# Mutating an antibody Fv against ribosomal protein uS10

The target was small ribosomal subunit protein uS10 from an unclassified Mycoplasma: MQKLRIRLKAYDSKVLDESIKKIVEVLQGLEADIRGPIPLPTKIEKYTILRSVHKHKDSREQFERRTHVRLMDIYNPNNNIINKLKSLSLPSSVNIEIKF

The starting Fv, with heavy (HC) and light (LC) chains each numbered sequentially: VH: QVQLPESGPRLVKPSETLSLTCSVSGESVNRDDVIWTWIRQHPGKGLEWIGNIYRNGFNNYSPSLKTRLTISIDTSKNQFYLRLNSATAADTAVYYCARTVALIISEDNYVWIIDVWGQGTTVTVSS VL: DIVMTQSPLSLPVTPGEPASISCRSSQSLLDSDGDNALDWYLQKPGQSPQLLIYLASIRESGVPDRFSGSGSGTYFTLKISRVEAEDVGVYYCMQSIDIELTFGQGTKVEIK

The two are predicted to dock like this:
Amino acid sequence: MQKLRIRLKAYDSKVLDESIKKIVEVLQGLEADIRGPIPLPTKIEKYTILRSVHKHKDSREQFERRTHVRLMDIYNPNNNIINKLKSLSLPSSVNIEIKF
Amino acid sequence: QVQLPESGPRLVKPSETLSLTCSVSGESVNRDDVIWTWIRQHPGKGLEWIGNIYRNGFNNYSPSLKTRLTISIDTSKNQFYLRLNSATAADTAVYYCARTVALIISEDNYVWIIDVWGQGTTVTVSS
Amino acid sequence: DIVMTQSPLSLPVTPGEPASISCRSSQSLLDSDGDNALDWYLQKPGQSPQLLIYLASIRESGVPDRFSGSGSGTYFTLKISRVEAEDVGVYYCMQSIDIELTFGQGTKVEIK
């Protein structure tokens, strides 16, 4: 049984989930055998930055960057499915990683 | 504290639809880091995973049930649902709703666990 | 589908003695990160199941250290070093290497 595992990543969970919905619809149209998508833990990266020359000590800023991740499996993908995955038109903010 | 009470008819006639509701309290079903799960336990037997649903309506079904199974979610009511068509005596079981989460073990390692279970509701399928 | 097979299905025990439950999977549970996607649950009488062990060997918070898990690939073992009366119930292994989860048949542990 061959399984293709896909991780999709984005900083905006709404953009990520909308992109995934379109991918699933395309793959279902090709009769792909899909599992997921399911959420993986959100990666949270925190930054503390002192502001520029005009900054008071109480003006420090904390930022966080959230990377949302979704996992999807495709069982026994045929060449048509693989070629479609390689040719996907996704927003530039959505990253796709494929593991065989 | 998160609670997952199950509700629905306790007696279902053969060939009819088994329908259950999980009413999530203590948090939103609209979380983007959990998956909502149905599990059942047959009399004198073990646990069987039925399927799950993510907040945007994507679901996964047990292969043995998927032709009869619908799992749905209503984020405005904070509920998710189980419908099993064409019920038979083999569907008699205790039904649990549950929360499945991933825990981060290290940078790239995750574990998926079922960390919150409902109390369970017994559904009997008989004439 | 991944079939999970537990042995024994019934395990009568004497308090204070060790107990061992095995779980065999029809496919390897090693994921791409080298972790075994195998969990153990305990369902005490009249209760919902609760997690004991995840990733084959890691105890969940609050689980006594008399419980230990081991194994890799297709064969796994849950051991109780000294059984206590509160350990009675049904123990289940579960695989999570696939999104479609499957449980073993369960092992009923009861006092002799």

All structures and mutation effects were inferred from computational predictions, and none was measured.

## CDR-H3 and the target's strands

The first design made HC Asp108→Trp, replacing a residue that only grazed target Arg7 and Lys43. Predicted binding improved, and the mutation was kept. The tryptophan lay against target Arg5, Arg7, Glu97, Ile98 and Lys99, with a backbone hydrogen bond to Arg5. Its broad ring probably suited the long aliphatic stems of those charged side chains.

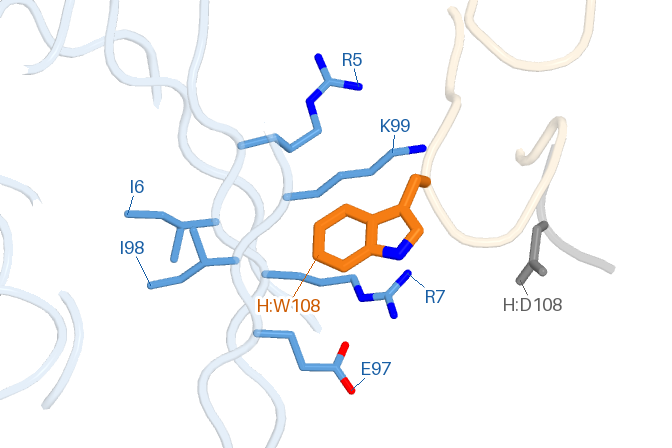
HC Asp108→Trp, with the old side chain (gray) overlaid on the new pose, the new one orange, and target residues including Arg5, Arg7 and Lys99 blue. Only one of the repeated predictions is pictured each time, with dashes for its possible hydrogen bonds; the description keeps to bonds found in a majority of the models.

HC Trp108→Tyr put a smaller aromatic on that same patch. It was predicted to bind more weakly than the best design so far. Tyrosine touched target Arg7 and Lys99 and hydrogen-bonded to Glu97, but lost Arg5 and Ile98, suggesting that coverage mattered.

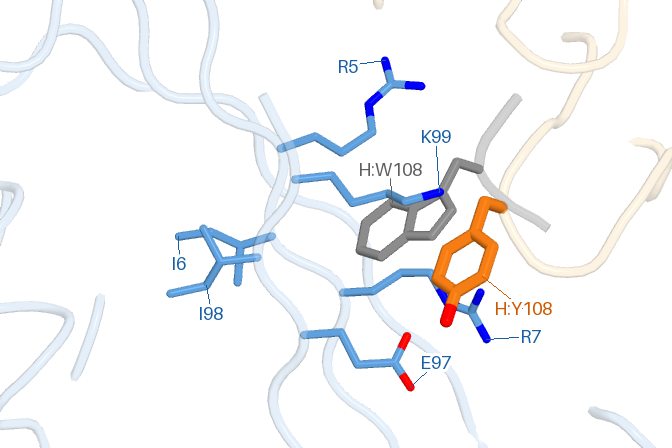
HC Trp108→Tyr among target Arg5, Arg7, Glu97 and Lys99.

## CDR-H2 near target Arg35

Next came HC Asn60→Asp, where the asparagine had hydrogen-bonded to the backbone of target Gly36. Predicted binding improved, making this the best design so far. Aspartate kept that bond and added contact with target Arg35, whose positive charge likely favored an acidic neighbor.

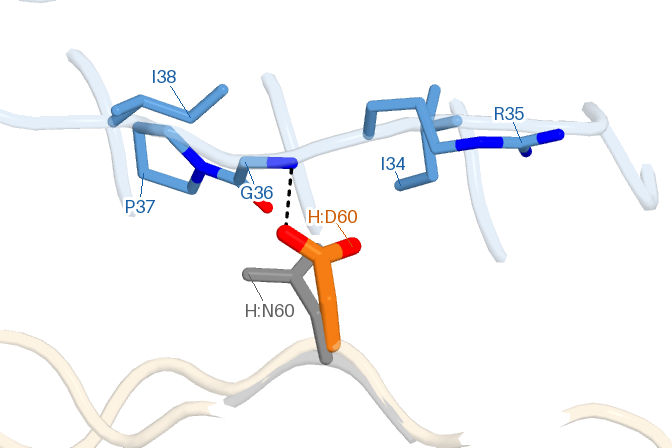
HC Asn60→Asp beside target Arg35 and Gly36.

## CDR-H1 and CDR-H3 around target Arg70 and Arg7

HC Asp32→Tyr + HC Glu107→Val + HC Tyr110→Gln changed both loops. Asp32 had hydrogen-bonded to target Thr42 and His68 and formed a salt bridge with Arg70, while Glu107's backbone and Tyr110 had bonded to target Arg7. Predicted binding was greatly reduced. The modelled pose was too uncertain to interpret.

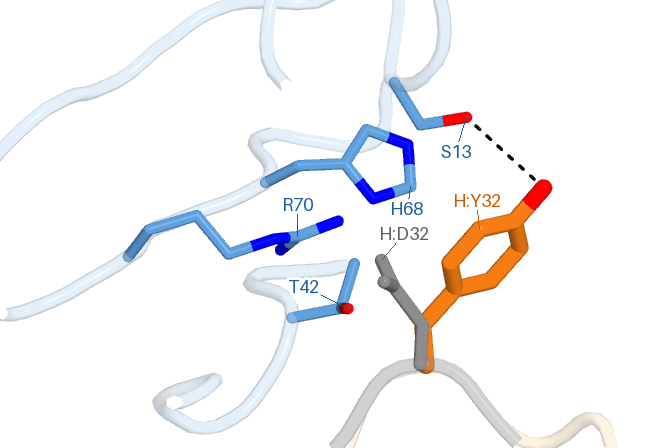
HC Asp32→Tyr near target Thr42, His68 and Arg70.

HC Tyr110→Phe removed the hydroxyl from a residue that bonded to target Arg7 and rested on Leu40 and Leu71. This design was predicted to bind much more weakly. The ring still met both leucines and added target Ile38, so the missing hydrogen bond was a likely cause, though HC Asp32 also lost contacts.

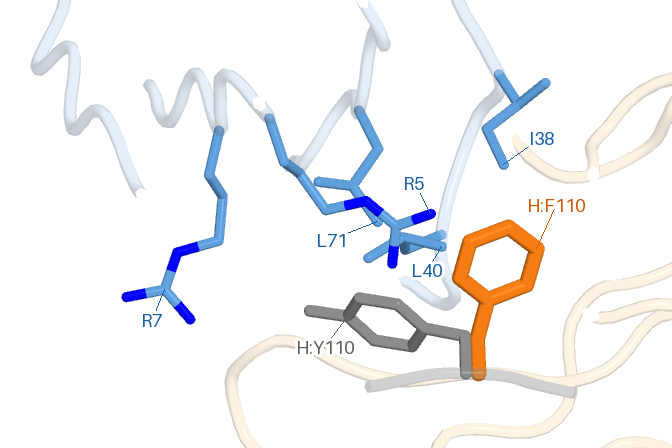
HC Tyr110→Phe with target Arg7, Ile38, Leu40 and Leu71.

HC Glu107→Lys reversed a charge that sat near target Glu97, at a position backbone-bonded to Arg7. Predicted binding was reduced. Lysine kept the bond and paired with Glu97, but brought positive charge close to Arg7, which may have outweighed the new salt bridge.

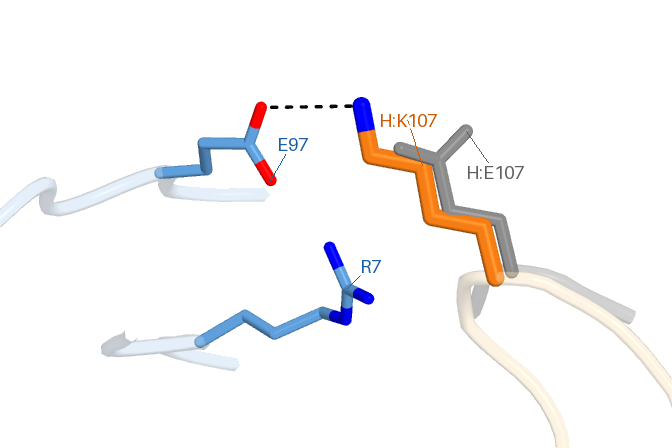
HC Glu107→Lys with target Arg7 and Glu97.

HC Asp32→Tyr was then made alone, replacing the partner of target Thr42, His68 and Arg70. Predicted binding fell sharply. Tyrosine traded all of them for target Ser13, probably because a bulky neutral ring could not occupy the aspartate's polar site.

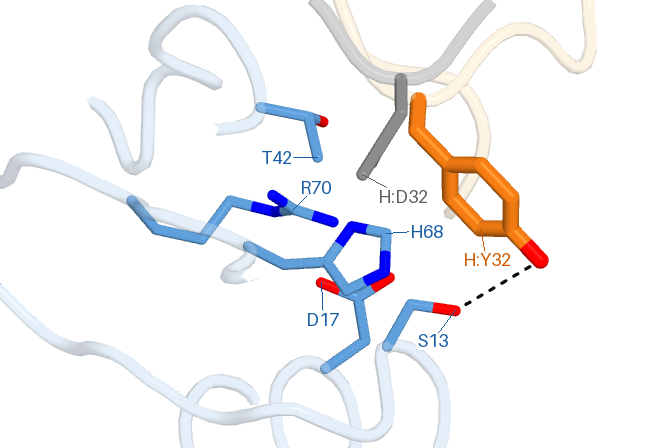
HC Asp32→Tyr with target Ser13, Thr42, His68 and Arg70.

HC Ile35→Val + HC Glu107→Tyr + LC Glu100→Asp altered residues touching target Ile38, Arg7 and Arg35, respectively. The combination was predicted to bind more weakly. Valine scarcely reached Ile38, whereas tyrosine lay against target Arg7 and Glu97 and aspartate preserved the Arg35 salt bridge. Either the lost packing or the lost charge at HC 107 could have been responsible.

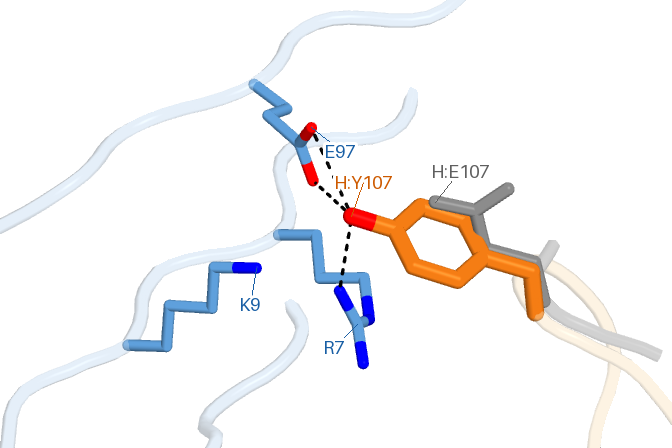
HC Glu107→Tyr near target Arg7, Lys9 and Glu97.

HC Tyr110→Lys swapped the ring contacting target Arg7, Leu40 and Leu71 for a flexible cation. Predicted binding was greatly reduced. Lysine touched only target Ile38, and presumably made a poor partner for both the arginine and the leucines.

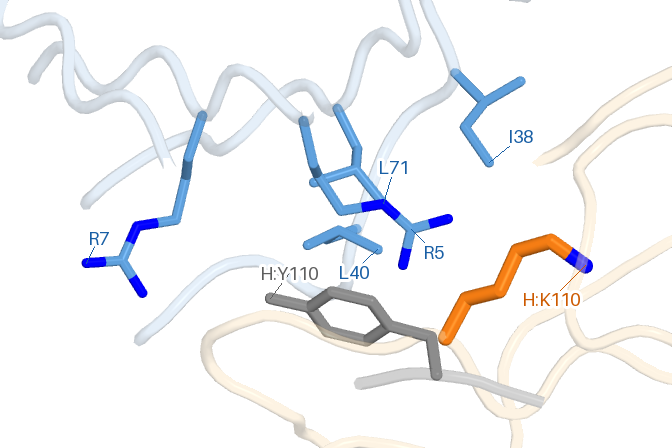
HC Tyr110→Lys among target Arg7, Ile38, Leu40 and Leu71.

HC Glu107→Ser removed the acid near target Glu97 and Arg7. Weaker binding was predicted. The backbone bond to Arg7 survived, so local contacts did not explain the loss. Together with the lysine result, it hinted that negative charge helped near Arg7 even without a steady salt bridge.

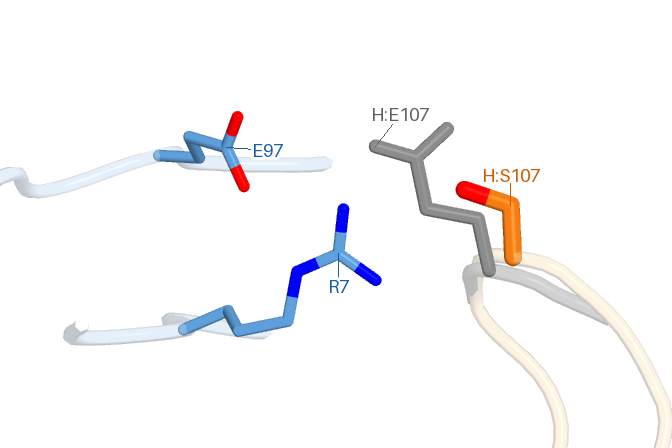
HC Glu107→Ser beside target Arg7 and Glu97.

HC Tyr110→Gly deleted the side chain spanning target Arg7, Leu40 and Leu71. The design was predicted to bind far more weakly. Glycine merely brushed Leu40, consistent with this position needing both a ring and a hydroxyl.

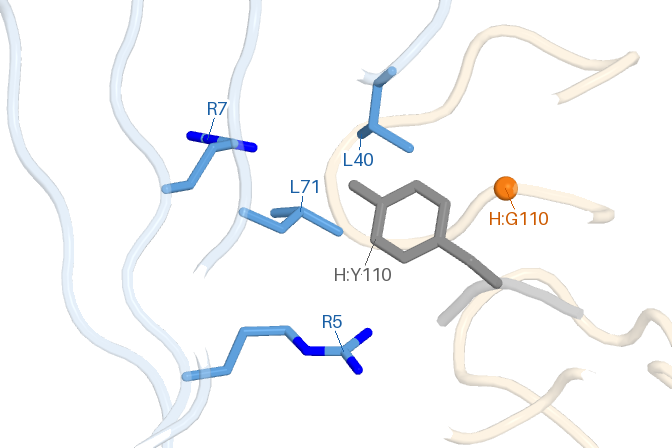
HC Tyr110→Gly with target Arg7, Leu40 and Leu71.

HC Asp32→Val placed a small hydrophobe where aspartate had bonded to target Thr42, His68 and Arg70. Predicted binding dropped steeply. Valine stayed near them but bonded to none, suggesting that the site needed polar chemistry as well as modest size.

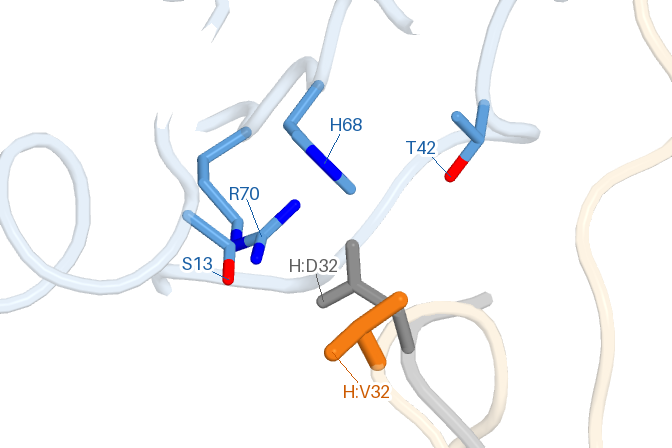
HC Asp32→Val near target Thr42, His68 and Arg70.

## The heavy-chain loops along the target's Pro39 loop and strands

HC Asp32→Glu + HC Tyr54→Arg + HC Phe58→Tyr lengthened that same acid and changed two aromatics. Tyr54 had covered target Gly36 through Pro39, and Phe58 had touched target Ile20, Lys21, Val24 and Pro37. Predicted binding was greatly reduced. Glutamate kept its hydrogen bonds but missed target Arg70, arginine bonded to the Pro37 backbone while covering less of the loop, and tyrosine retained only Pro37. No single mutation could be blamed.

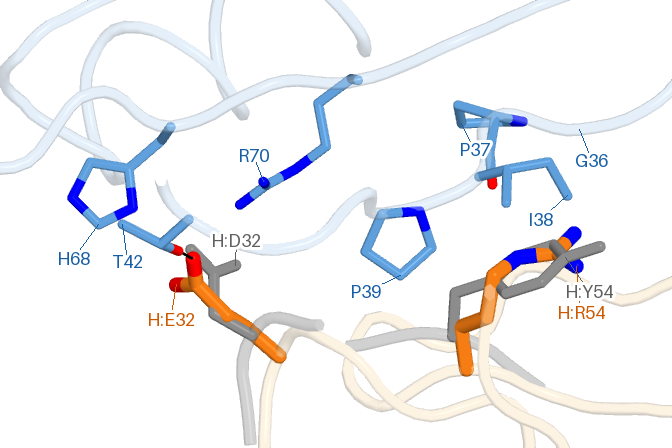
HC Tyr54→Arg + HC Asp32→Glu with target Gly36 through Pro39, Thr42, His68 and Arg70.

HC Trp108→Asp restored the starting residue in place of the ring covering target Arg5, Arg7 and Glu97 through Lys99. It was predicted to bind much more weakly. Aspartate formed salt bridges with Arg7 and Lys99, but these apparently could not replace broad packing and the backbone bond to Arg5.

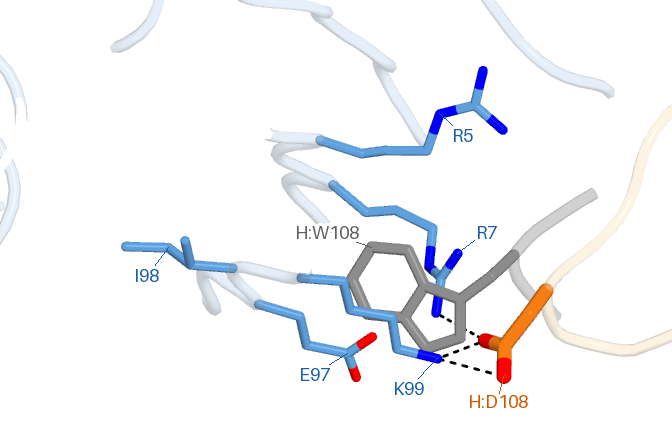
HC Trp108→Asp among target Arg5, Arg7 and Lys99.

HC Tyr54→Val + HC Phe58→Met + HC Ile104→Leu replaced the aromatics on the target's loop and helix, plus a contact with target Pro41. Predicted binding was reduced. Valine touched only target Pro39, methionine kept Lys21, Val24 and Pro37 but lost Ile20, and leucine found no stable partner. Thinner packing overall was a plausible cause.

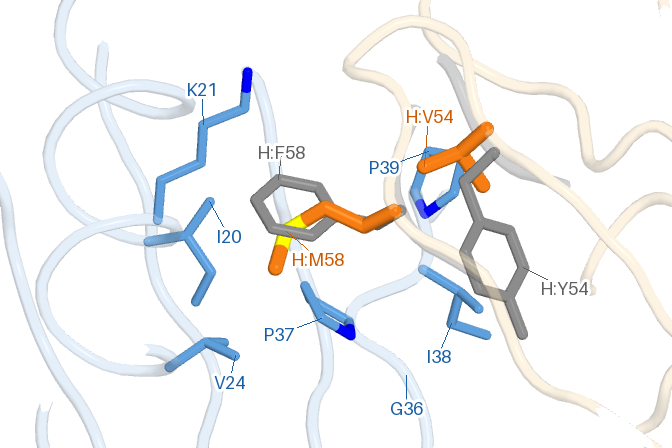
HC Phe58→Met + HC Tyr54→Val near target Lys21, Val24, Pro37 and Pro39.

## CDR-H1, CDR-H2 and the light chain

In HC Asp32→Gln + HC Asp33→Met + LC Asp98→Tyr, three acids became neutral. Asp32 had held its polar site, Asp33 had touched target Pro41, and LC Asp98 had paired with target Arg35 and rested on Tyr75. Much weaker binding was predicted. Glutamine bonded to target Thr42 without His68 or Arg70, methionine met Leu40 and Pro41, and tyrosine contacted Met1, Lys3 and Tyr75. The added packing perhaps failed to repay the loss of charge against a basic surface.

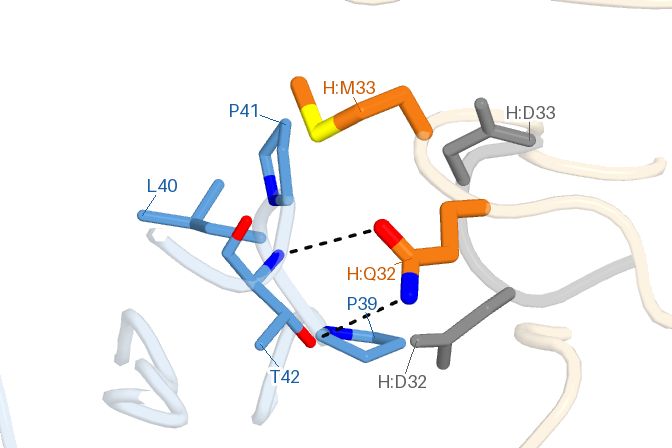
HC Asp32→Gln + HC Asp33→Met along target Pro39 through Thr42, with the old binder overlaid on the new pose.

HC Asp33→Glu + HC Asn56→Thr + LC Ser96→Gly followed. Asp33 had touched target Pro41, Asn56 had hydrogen-bonded to target Asp17, and Ser96 had no regular partner. This design was predicted to bind more tightly and became the best design so far. Glu33 kept Pro41 and made a backbone-to-backbone hydrogen bond with target Pro39, Thr56 leaned on that proline, and Gly96 made no lasting contact. HC Asp32 gave up target His68 and Arg70 for Leu40, Pro41 and the Thr42 backbone. A closer fit along this loop may explain the gain, although no mutation was isolated.

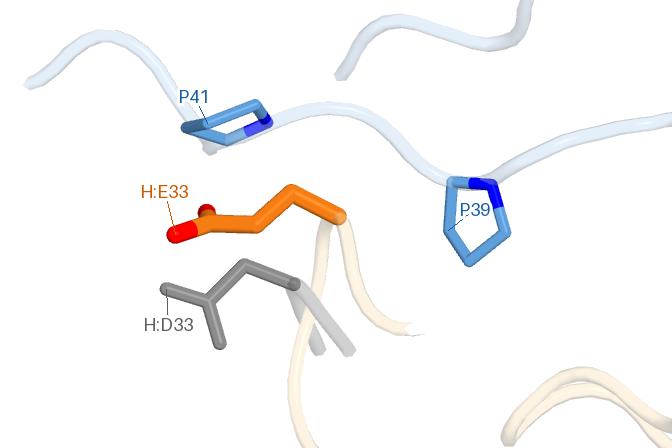
HC Asp33→Glu beside target Pro39 and Pro41, with the old binder overlaid on the new pose.

HC Asp60→Ile + LC Gln27→Arg + LC Asp98→Arg made the binder more positive. Asp60 had contacted target Arg35 and Gly36, Gln27 had grazed target Met1, and Asp98 had engaged target Arg35 and Tyr75. Predicted binding was greatly reduced. The pose shifted, and none of the new residues made more than glancing contact, probably in part because Arg35 had lost acidic partners.

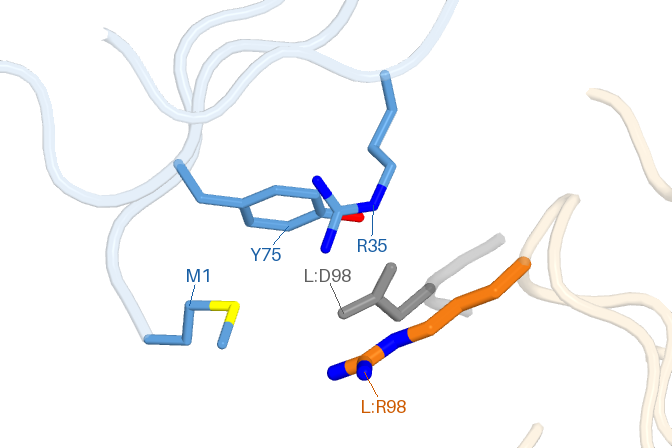
LC Asp98→Arg near target Met1, Arg35 and Tyr75.

## The whole interface

The best design overall carried HC Asp33→Glu + HC Asn56→Thr + HC Asn60→Asp + HC Asp108→Trp + LC Ser96→Gly. It had a confidently modelled interface and was predicted to bind far more tightly than the starting Fv.

Its sequence: VH: QVQLPESGPRLVKPSETLSLTCSVSGESVNRDEVIWTWIRQHPGKGLEWIGNIYRTGFNDYSPSLKTRLTISIDTSKNQFYLRLNSATAADTAVYYCARTVALIISEWNYVWIIDVWGQGTTVTVSS VL: DIVMTQSPLSLPVTPGEPASISCRSSQSLLDSDGDNALDWYLQKPGQSPQLLIYLASIRESGVPDRFSGSGSGTYFTLKISRVEAEDVGVYYCMQGIDIELTFGQGTKVEIK

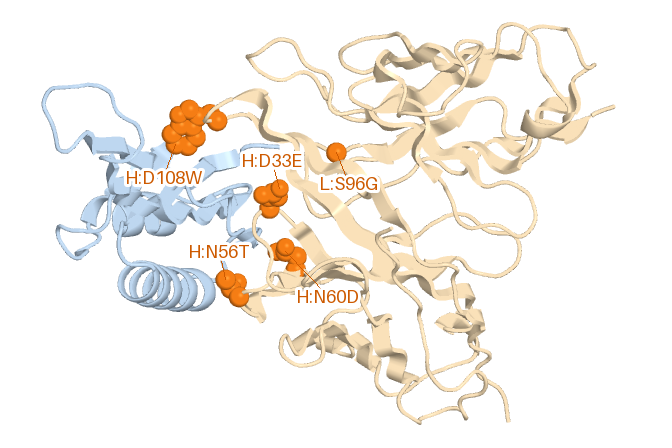
The final complex, with the target pale blue, the binder pale orange and side chains that differ from the start as orange spheres.

On the target's strands, the predictions favored a broad tryptophan at HC 108, tyrosine with its hydroxyl at HC 110, and glutamate at HC 107 near target Arg7. Around target Arg35 they favored aspartate at HC 60 and, less directly, acids at LC 98 and LC 100.

Along the target's Gly36 to Thr42 loop and the neighboring helix, they favored aspartate at HC 32. Support for Glu33, Tyr54, Thr56 and Phe58 in the HC came only from combined mutations. The predictions argued against shrinking the contacting aromatics, putting positive charge near the target's arginines, and giving up broad packing merely to gain salt bridges.